Substitutions in an antibody Fv against a polymerase beta domain protein

Target, a polymerase beta domain protein from the Patescibacteria group: MTKSDSLIKSLVAKITDYKPEKVIVFGSLVKGTWSKDSDIDLAIIKKTNQPFYRRAADVRKMLRSRIPLDVFVFTPKEYEEAKKTNELVAEIDRTGRIVYGSAS

Starting Fv: VH: QVQLQQPGAELVRPGASVKLSCKASGYTSNLDSVNWFKQRPDQGLEWIGRILYFKGRKHYNQKFKDKAILTVDRSSSTAYMQLSSLTSEDSAVYYCTRPTLFGIPLIDLPYWGQGTSVTVSS VL: DVVMTQTPLSLPVSLGDQASISCRSSQTLLNDYGEILLHWYLQKPGQSPKLLIYKASNRASGVPDRFSGSGSGTDFTLKISRVEAEDLGVYFCSQSKGTPITFGGGTKLEIK

The two are predicted to dock like this:
């Protein structure tokens, strides 16, 4: 098990109390170019009534990661719409690794 | 509500460079991008390129790749476009634009700055 | 590049008339998700362009229902059912499927 796989498992273990539908890792961690200077890039699918701009802060507090996190939290409906039109979300959907929840 | 603020006018000399700013006054995120357009009088709009706040990823129209440099400063919610080696052909209005926020199609461009009029004059 | 061809270049109308503007693309604007990446803008004198219609037929927020868009594939139409004075200006179609993003040459809507 690589150091990145152990790190991902640790993050997933902490995030289960948030009760996400799905957690996707993307960026350098998936491409095998991750280094100690890299962020960890997470996309989280979660049913919520929270405004988009507040969701990431709750996740960051829960994870308390020492490594910088780029966290995006989408509702299922938001994710399905965004992957059709947003170039970053489309990339996440094509190349990201699902680390929690079922593949769709 | 997002508003994009651009300086109204820039007067510059031929051969110089100018750095145009585009400041957002609302919510921004790494999902956002800023597109830049050129419009000369009585002419259509030309897309110069776009830049994503996410890691500053850039996409240029090949016509402008040696003319324009796009950057972002997420901490100030400001996008920049530097134009170099200015000639009279660069005299135009330059617009920054931003797609709708996440959850609405981001391929349409509902938010436009008021434009910066660049005049290249000796 | 995707070429966008608008007709007519100038459209003189009387207030209350119906107006119709055509836009044709050199390639299909339908993407793999079934979205039509064709948009309409109005630029009034001295102002920046303003989004009217996105994805061929969807009115942007605050756009009156007298504006409607239609079409598919490569042929698109913007209609104004009853022209009002505030509708005057230059209309552009735009595609965002291909890179670079490209615009039609514009249609000037003006009073006879």
């Amino acid at each position: 098990m690589t150091k990145s796989d152990s790190l991902i498992k640790s993050l997933v273990a902490k995030i289960t109390d948030y009760k996400p539908e799905k957690v996707i890792v993307f960026g350098s961690l998936v491409k095998g170019t991750w280094s100690k200077d890299s962020d960890i890039d997470l996309a989280i699918i979660k049913k919520t009534n929270q405004p988009f701009y507040r969701r990431a802060a709750d996740v960051r507090k829960m994870l308390r990661s020492r490594i910088p996190l780029d966290v995006f939290v989408f509702t299922p409906k938001e994710y399905e719409e965004a992957k059709k039109t947003n170039e970053l979300v489309a990339e996440i959907d094509r190349t990201g690794r699902i680390v929690y929840g079922s593949a769709s | 509500q997002v508003q994009l603020q651009q300086p109204g006018a820039e007067l510059v000399r031929p051969g110089a460079s100018v750095k145009l700013s585009c400041k957002a006054s609302g919510y921004t995120s790494n999902l956002d991008s800023v597109n830049w357009f050129k419009q000369r009088p009585d002419q259509g709009l030309e897309w110069i390129g776009r830049i994503l706040y996410f890691k500053g990823r850039k996409h240029y129209n090949q016509k402008f790749k040696d003319k324009a440099i796009l950057t972002v400063d997420r901490s100030s919610s400001t996008a920049y476009m530097q134009l170099s080696s200015l000639t009279s052909e660069d005299s135009a209005v330059y617009y920054c634009t931003r797609p709708t926020l996440f959850g609405i199609p981001l391929i349409d461009l509902p938010y436009w700055g008021q434009g910066t009029s660049v005049t290249v004059s000796s | 590049d995707v070429v966008m061809t608008q007709t007519p270049l100038s459209l003189p109308v009387s207030l209350g008339d119906q107006a119709s503007i055509s836009c044709r693309s050199s390639q299909t604007l339908l993407n793999d998700y079934g979205e039509i990446l064709l948009h309409w803008y109005l630029q009034k004198p001295g102002q920046s362009p303003k989004l009217l219609i996105y994805k061929a037929s969807n009115r942007a927020s605050g756009v009156p229902d007298r504006f409607s868009g239609s079409g598919s594939g490569t042929d698109f139409t913007l209609k104004i059912s009853r022209v009002e004075a505030e509708d005057l200006g230059v209309y552009f179609c735009s595609q965002s499927k291909g890179t670079p993003i490209t615009f039609g040459g514009g249609t000037k809507l003006e009073i006879k």

The site spans target helices bearing F52, Y53 and most of E78 to E91, strands bearing D41, D70, F72 and F74, and loop residues F26, D39 and N86. Antibody residues are marked HC (heavy chain) or LC (light chain) and numbered sequentially along each chain; unmarked residues are the target's. Each step alters the template, the best design so far. All structures and binding changes here are computational predictions, not observations.

1. HC L52, in CDR-H2, rests against E87. What follows from changing L to S at position 52? Prediction: The variant is expected to be a weaker binder. Serine makes no steady target contact, probably because it is too short.

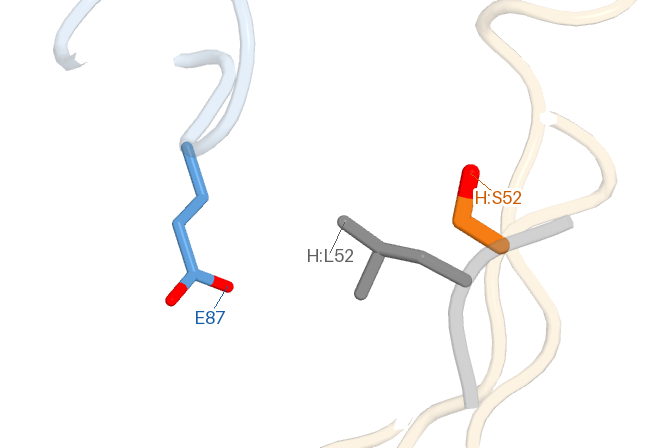
HC L to S at position 52 beside E87, with the old side chain gray, the new one orange and the target blue. Each close-up shows one of several predicted models, with close polar atoms joined by dashes; the discussion ignores those that don't recur across predictions.

2. HC F54, also in CDR-H2, sits among F26, D41, D70, F72 and L88. How does F to R at position 54 fare? Prediction: A weaker binder is expected. Arginine forms salt bridges with both aspartates and still meets F26 and F72, but loses L88. The charge pairs apparently cannot replace the ring's hydrophobic fit.

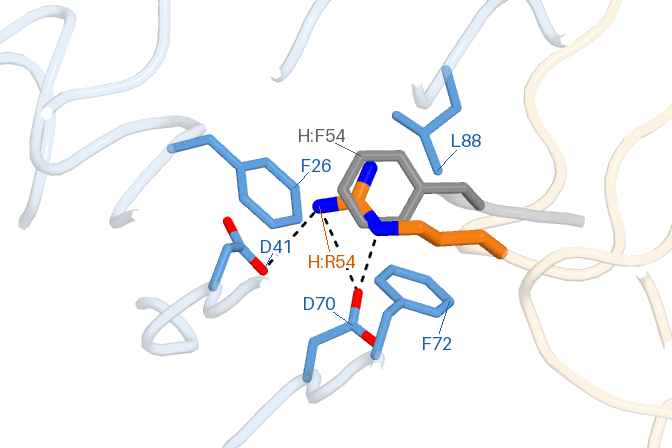
HC F to R at position 54, with F26, D41, D70, F72 and L88.

3. HC N30, in CDR-H1, touches F72, and HC L52 touches E87. What about N to Y at position 30 with L to D at position 52? Prediction: This is expected to be a much weaker binder, with no reliable placement on the target. Aspartate may repel E87, or tyrosine may crowd F72.

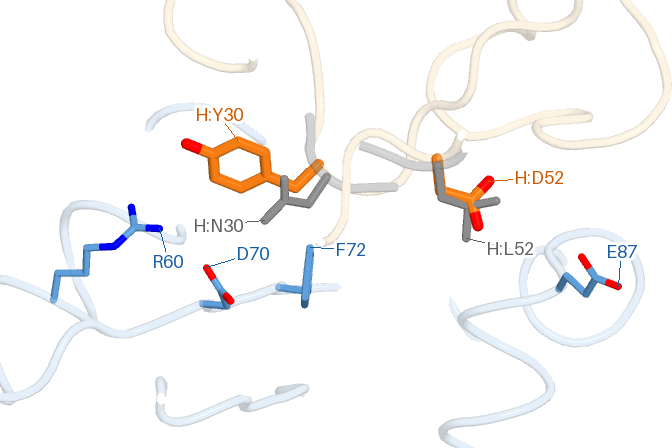
HC substitutions at positions 30 and 52, with R60, D70, F72 and E87.

4. HC L106, in CDR-H3, lies against N86. What does L to V at position 106 do? Prediction: The variant is expected to be a stronger binder and becomes the template. Valine meets E81 and A82, while HC I104 gains K77 and E81, although HC L31 loses its backbone hydrogen bond to N86. The shorter side chain may let the loop settle along this helix.

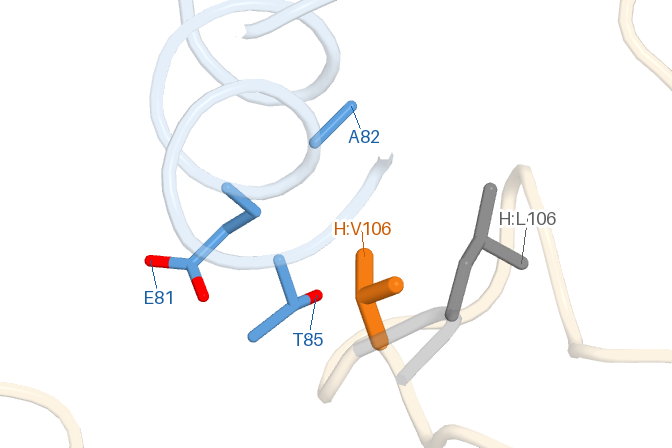
HC L to V at position 106, with E81, A82 and T85, the old binder laid onto the new pose.

5. HC N30 touches F72, HC F54 occupies its pocket, and HC R57 pairs with E91. What if we combine N to F at position 30, F to K at position 54 and R to E at position 57? Prediction: Expect a much weaker binder. No dependable pose emerges. Losing the ring at 54 and putting an acid near E91 are both plausible causes.

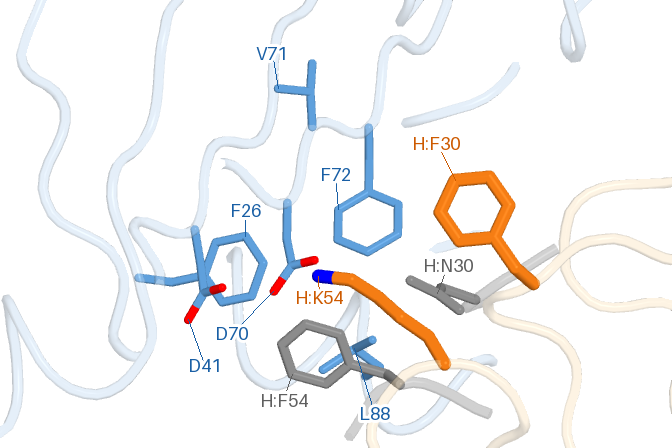
HC substitutions at positions 30 and 54, with F26, D41, D70, V71, F72 and L88, the variant laid onto the earlier pose.

6. HC L52 now touches L88, HC Y53 has no steady partner, and HC I104 meets K77 and E81. How do L to Y at position 52, Y to P at position 53 and I to P at position 104 fare together? Prediction: A stronger binder is expected, and all three enter the template. Tyrosine lies against E87 and L88 and hydrogen bonds to E87. HC P104 adds E78, while HC P53 stays off the target. The tyrosine's reach or proline's rigidity could help, but neither is tested alone.

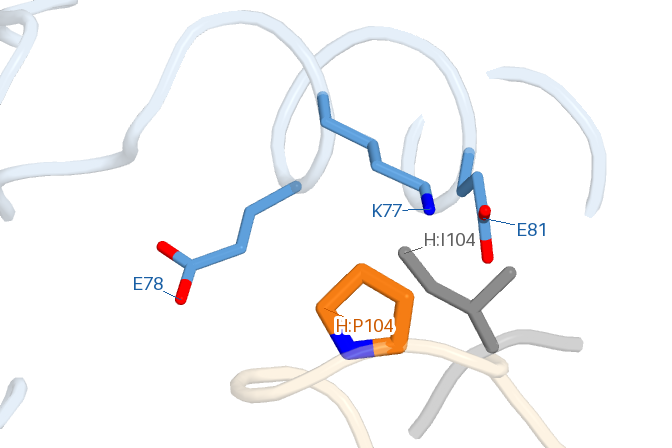
HC I to P at position 104, with K77, E78 and E81.

7. HC L31 nestles against F72, F74 and L88, and HC R50 forms a salt bridge with E87. What comes of L to E at position 31 and R to K at position 50? Prediction: The result is expected to be a much weaker binder. Lysine keeps the bridge, but glutamate touches F52 and F72 and loses F74 and L88. A charge in this hydrophobic patch is the likelier cause.

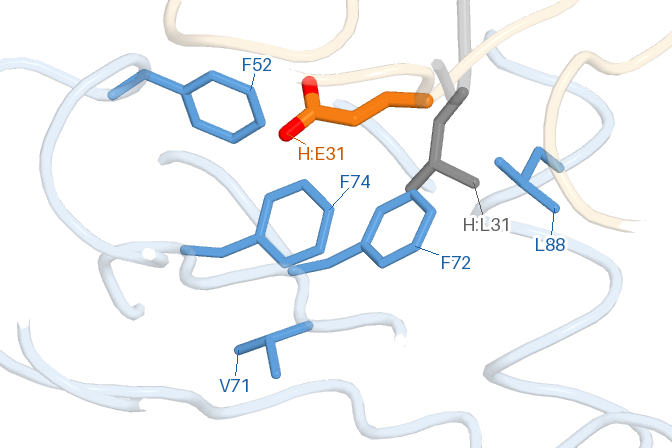
HC L to E at position 31, with F52, V71, F72, F74 and L88.

8. In CDR-H3, HC T100 has no steady target contact and HC D108 only grazes T85. What about T to L at position 100 with D to G at position 108? Prediction: This is expected to be a stronger binder, so both join the template. Neither new residue holds the target, but HC L31 regains its hydrogen bond to N86 and HC I107 meets T85, while HC V106 loses its contacts. The benefit may come indirectly, through loop shape.

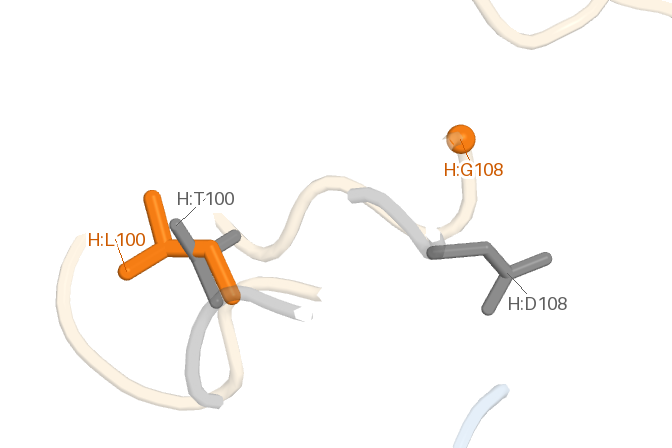
HC substitutions at positions 100 and 108, the old binder laid onto the new pose.

9. HC Y27 rests on F52 and Y53, HC T28 brushes F52, and LC Y33 lies against K84. What follows from HC Y to W at position 27, HC T to N at position 28 and LC Y to V at position 33? Prediction: A much weaker binder is expected. Tryptophan keeps only Y53, and the other two make no steady contact. Lost packing on F52 and K84 may both contribute.

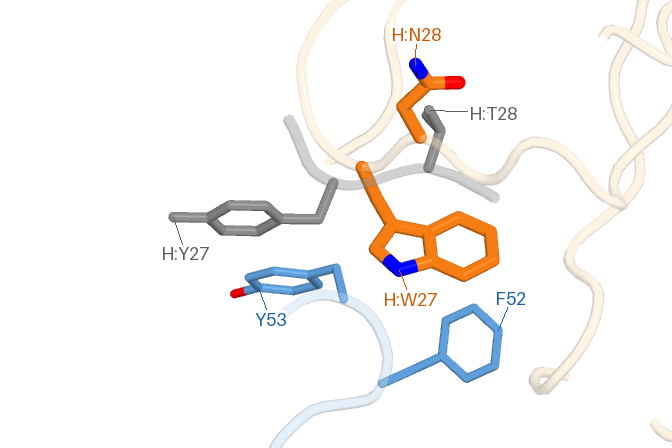
HC substitutions at positions 27 and 28, with F52 and Y53.

10. Neither LC D32 nor LC N58 steadily touches the target. What happens with D to S at position 32 and N to E at position 58? Prediction: The variant is expected to be a weaker binder. The new residues also stay clear, while HC N30 loses F72 and HC L101 trades A82 and N86 for F52. Local contacts do not explain these shifts.

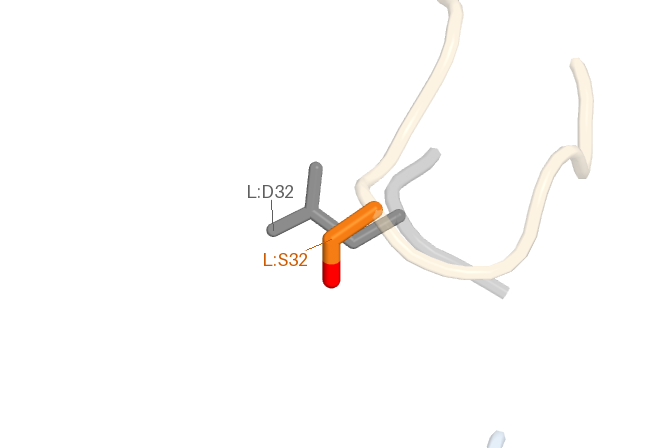
LC D to S at position 32, with no target residue near enough to draw.

11. HC N30 touches F72, and LC E35 sits near the like charge of E81. How do HC N to L at position 30 and LC E to I at position 35 fare? Prediction: Expect a weaker binder. Leucine keeps F72, and isoleucine removes the like-charge pair and meets K84, so the contacts offer no clear reason.

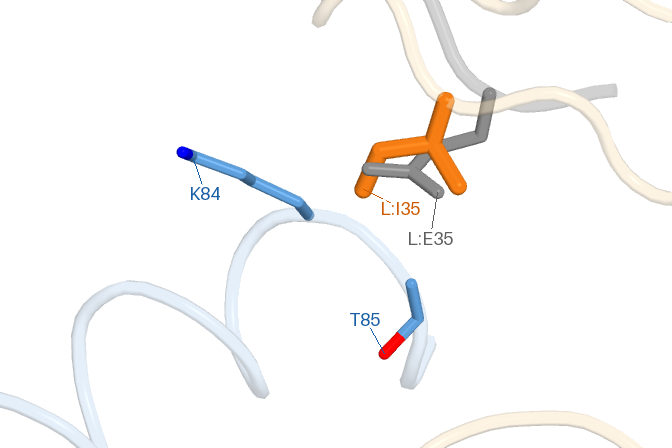
LC E to I at position 35, with K84 and T85.

12. What about HC N to L at position 30 alone, again replacing the asparagine against F72? Prediction: This too is expected to be a weaker binder. Leucine still touches F72, but HC L101 shifts from A82 to F52. As with tyrosine and phenylalanine, a larger, less polar residue may fit poorly here.

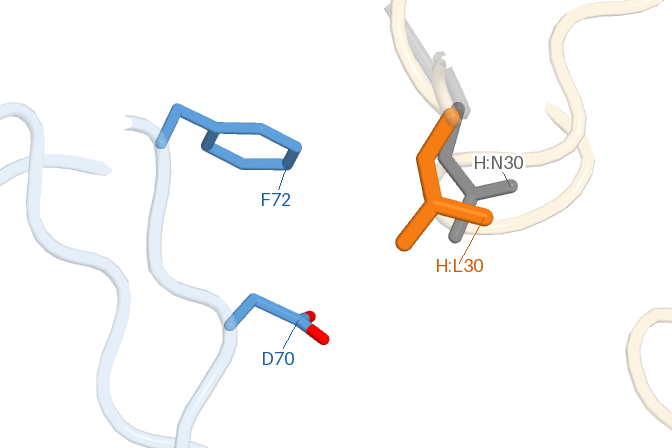
HC N to L at position 30, with D70 and F72.

13. HC Y27 meets F52 and Y53, HC F54 fills its pocket, and HC L101 touches F74, A82 and N86. What if we make Y to E at position 27, F to L at position 54 and L to M at position 101? Prediction: A much weaker binder is expected. Glutamate loses F52, leucine loses D41 and L88, and methionine touches only F52. Packing thins at all three places, and any could be responsible.

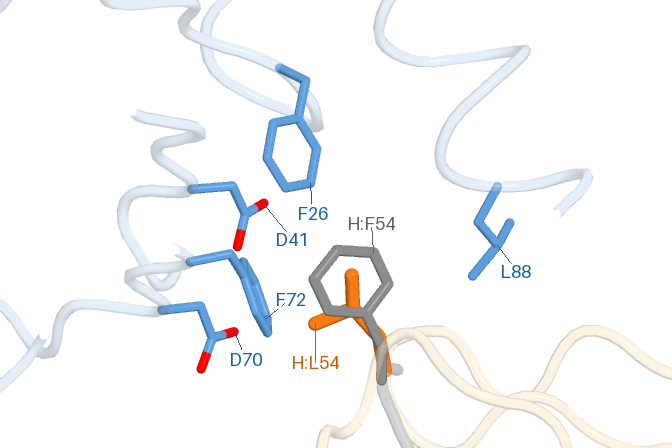
HC F to L at position 54, with F26, D41, D70, F72 and L88.

14. LC L37, in CDR-L1, has no steady target partner. What does L to F at position 37 do? Prediction: The variant is expected to be a weaker binder. The ring only skims K84, and HC L101 loses A82, perhaps because the added bulk nudges CDR-H3.

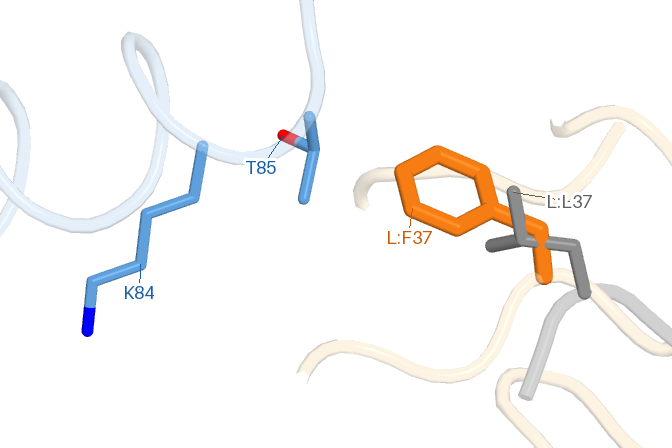
LC L to F at position 37, with K84 and T85.

15. HC Y52 engages E87 and L88, HC L101 meets F74, A82 and N86, and HC F102 meets F52, F74 and E78. What comes of Y to K at position 52, L to A at position 101 and F to Y at position 102? Prediction: Expect a much weaker binder, whose position on the target is uncertain. Disturbing hydrophobic packing in two loops at once may be the cause.

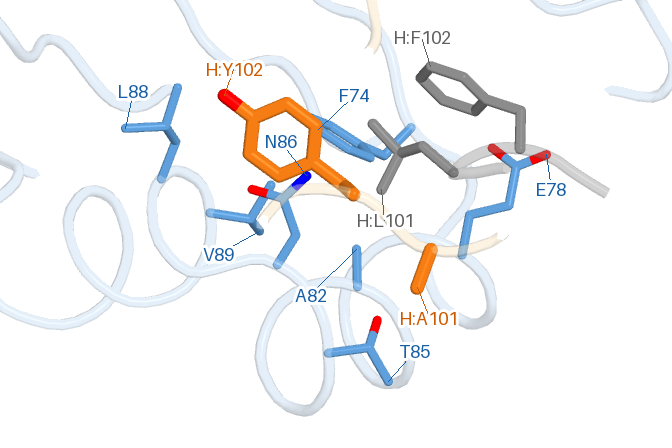
HC substitutions at positions 101 and 102, with F74, E78, A82, T85, N86, L88 and V89, the variant laid onto the earlier pose.

16. Neither HC V34 nor, in this template, HC V106 steadily touches the target. What about V to M at position 34 with V to P at position 106? Prediction: A weaker binder is expected. Methionine makes no steady contact, proline grazes T85, and HC L101 again trades A82 for F52, hinting at a change in loop shape.

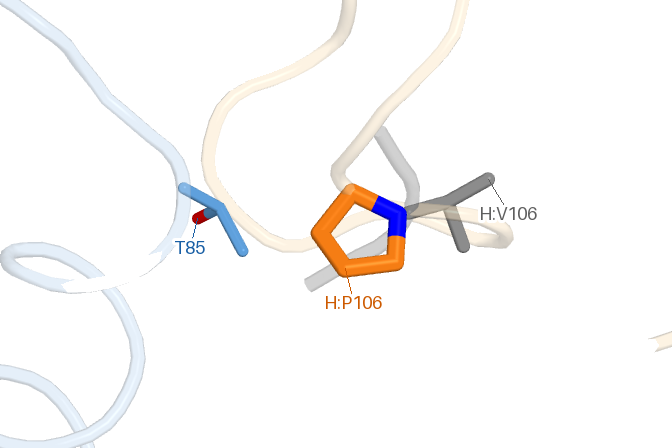
HC V to P at position 106, with T85.

17. HC I107 lies against T85, and LC E35 is near E81. How do HC I to V at position 107 and LC E to I at position 35 fare? Prediction: This is expected to be a weaker binder. Valine keeps T85 and isoleucine meets K84, leaving the decline unexplained by contacts.

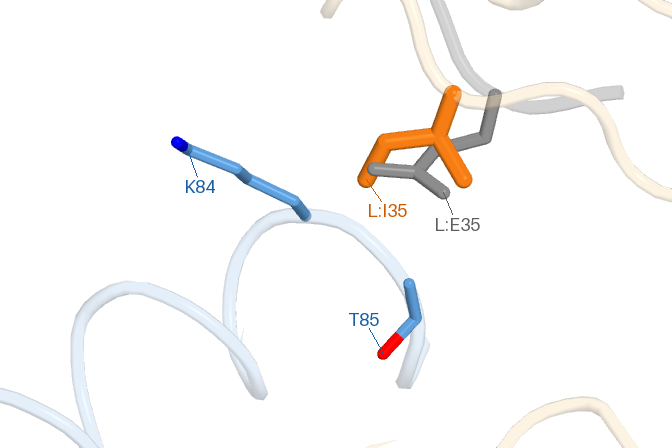
LC E to I at position 35, with K84 and T85.

The best design is the template from step 8, expected to be a much stronger binder than the start, with a confidently modelled interface. Its substitutions are all HC: L to Y at position 52, Y to P at 53, T to L at 100, I to P at 104, L to V at 106 and D to G at 108.

Final Fv: VH: QVQLQQPGAELVRPGASVKLSCKASGYTSNLDSVNWFKQRPDQGLEWIGRIYPFKGRKHYNQKFKDKAILTVDRSSSTAYMQLSSLTSEDSAVYYCTRPLLFGPPVIGLPYWGQGTSVTVSS VL: DVVMTQTPLSLPVSLGDQASISCRSSQTLLNDYGEILLHWYLQKPGQSPKLLIYKASNRASGVPDRFSGSGSGTDFTLKISRVEAEDLGVYFCSQSKGTPITFGGGTKLEIK

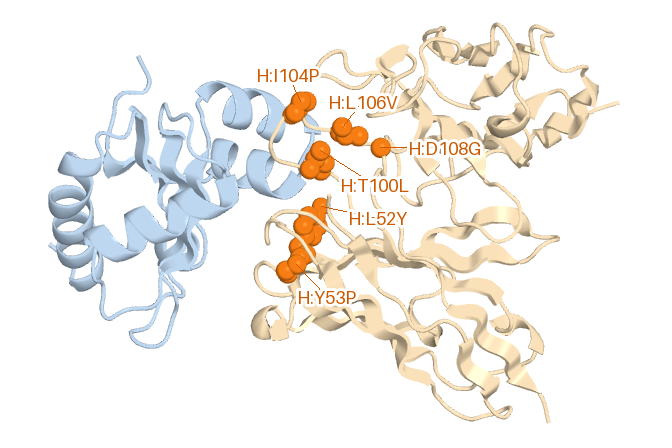
The final complex, target pale blue and binder pale orange, with side chains that differ from the start as orange spheres.

The predictions favor a binder that covers the target's F26, F52, F72, F74 and L88 with well-fitted hydrophobic side chains: phenylalanine at HC 54 and 102, leucine at HC 31 and 101, and tyrosine at HC 27. Around them, HC K55 pairs with D39, D41 and D70, HC R74 with D70, and HC R57 with E91. HC Y52 and HC H59 hydrogen bond to E87, and LC Y33 rests on K84. The predictions also favor a small polar asparagine at HC 30 and valine over leucine at HC 106.

They disfavor charges at HC 31 and 54, short or charged side chains at HC 52, and extra bulk at HC 30 or LC 37. Removing the like charge at LC 35 brings no predicted gain in either combination tried. Single substitutions support only the lessons at HC 30, 52, 54 and 106 and LC 37; the rest depend on grouped changes and modelled contacts.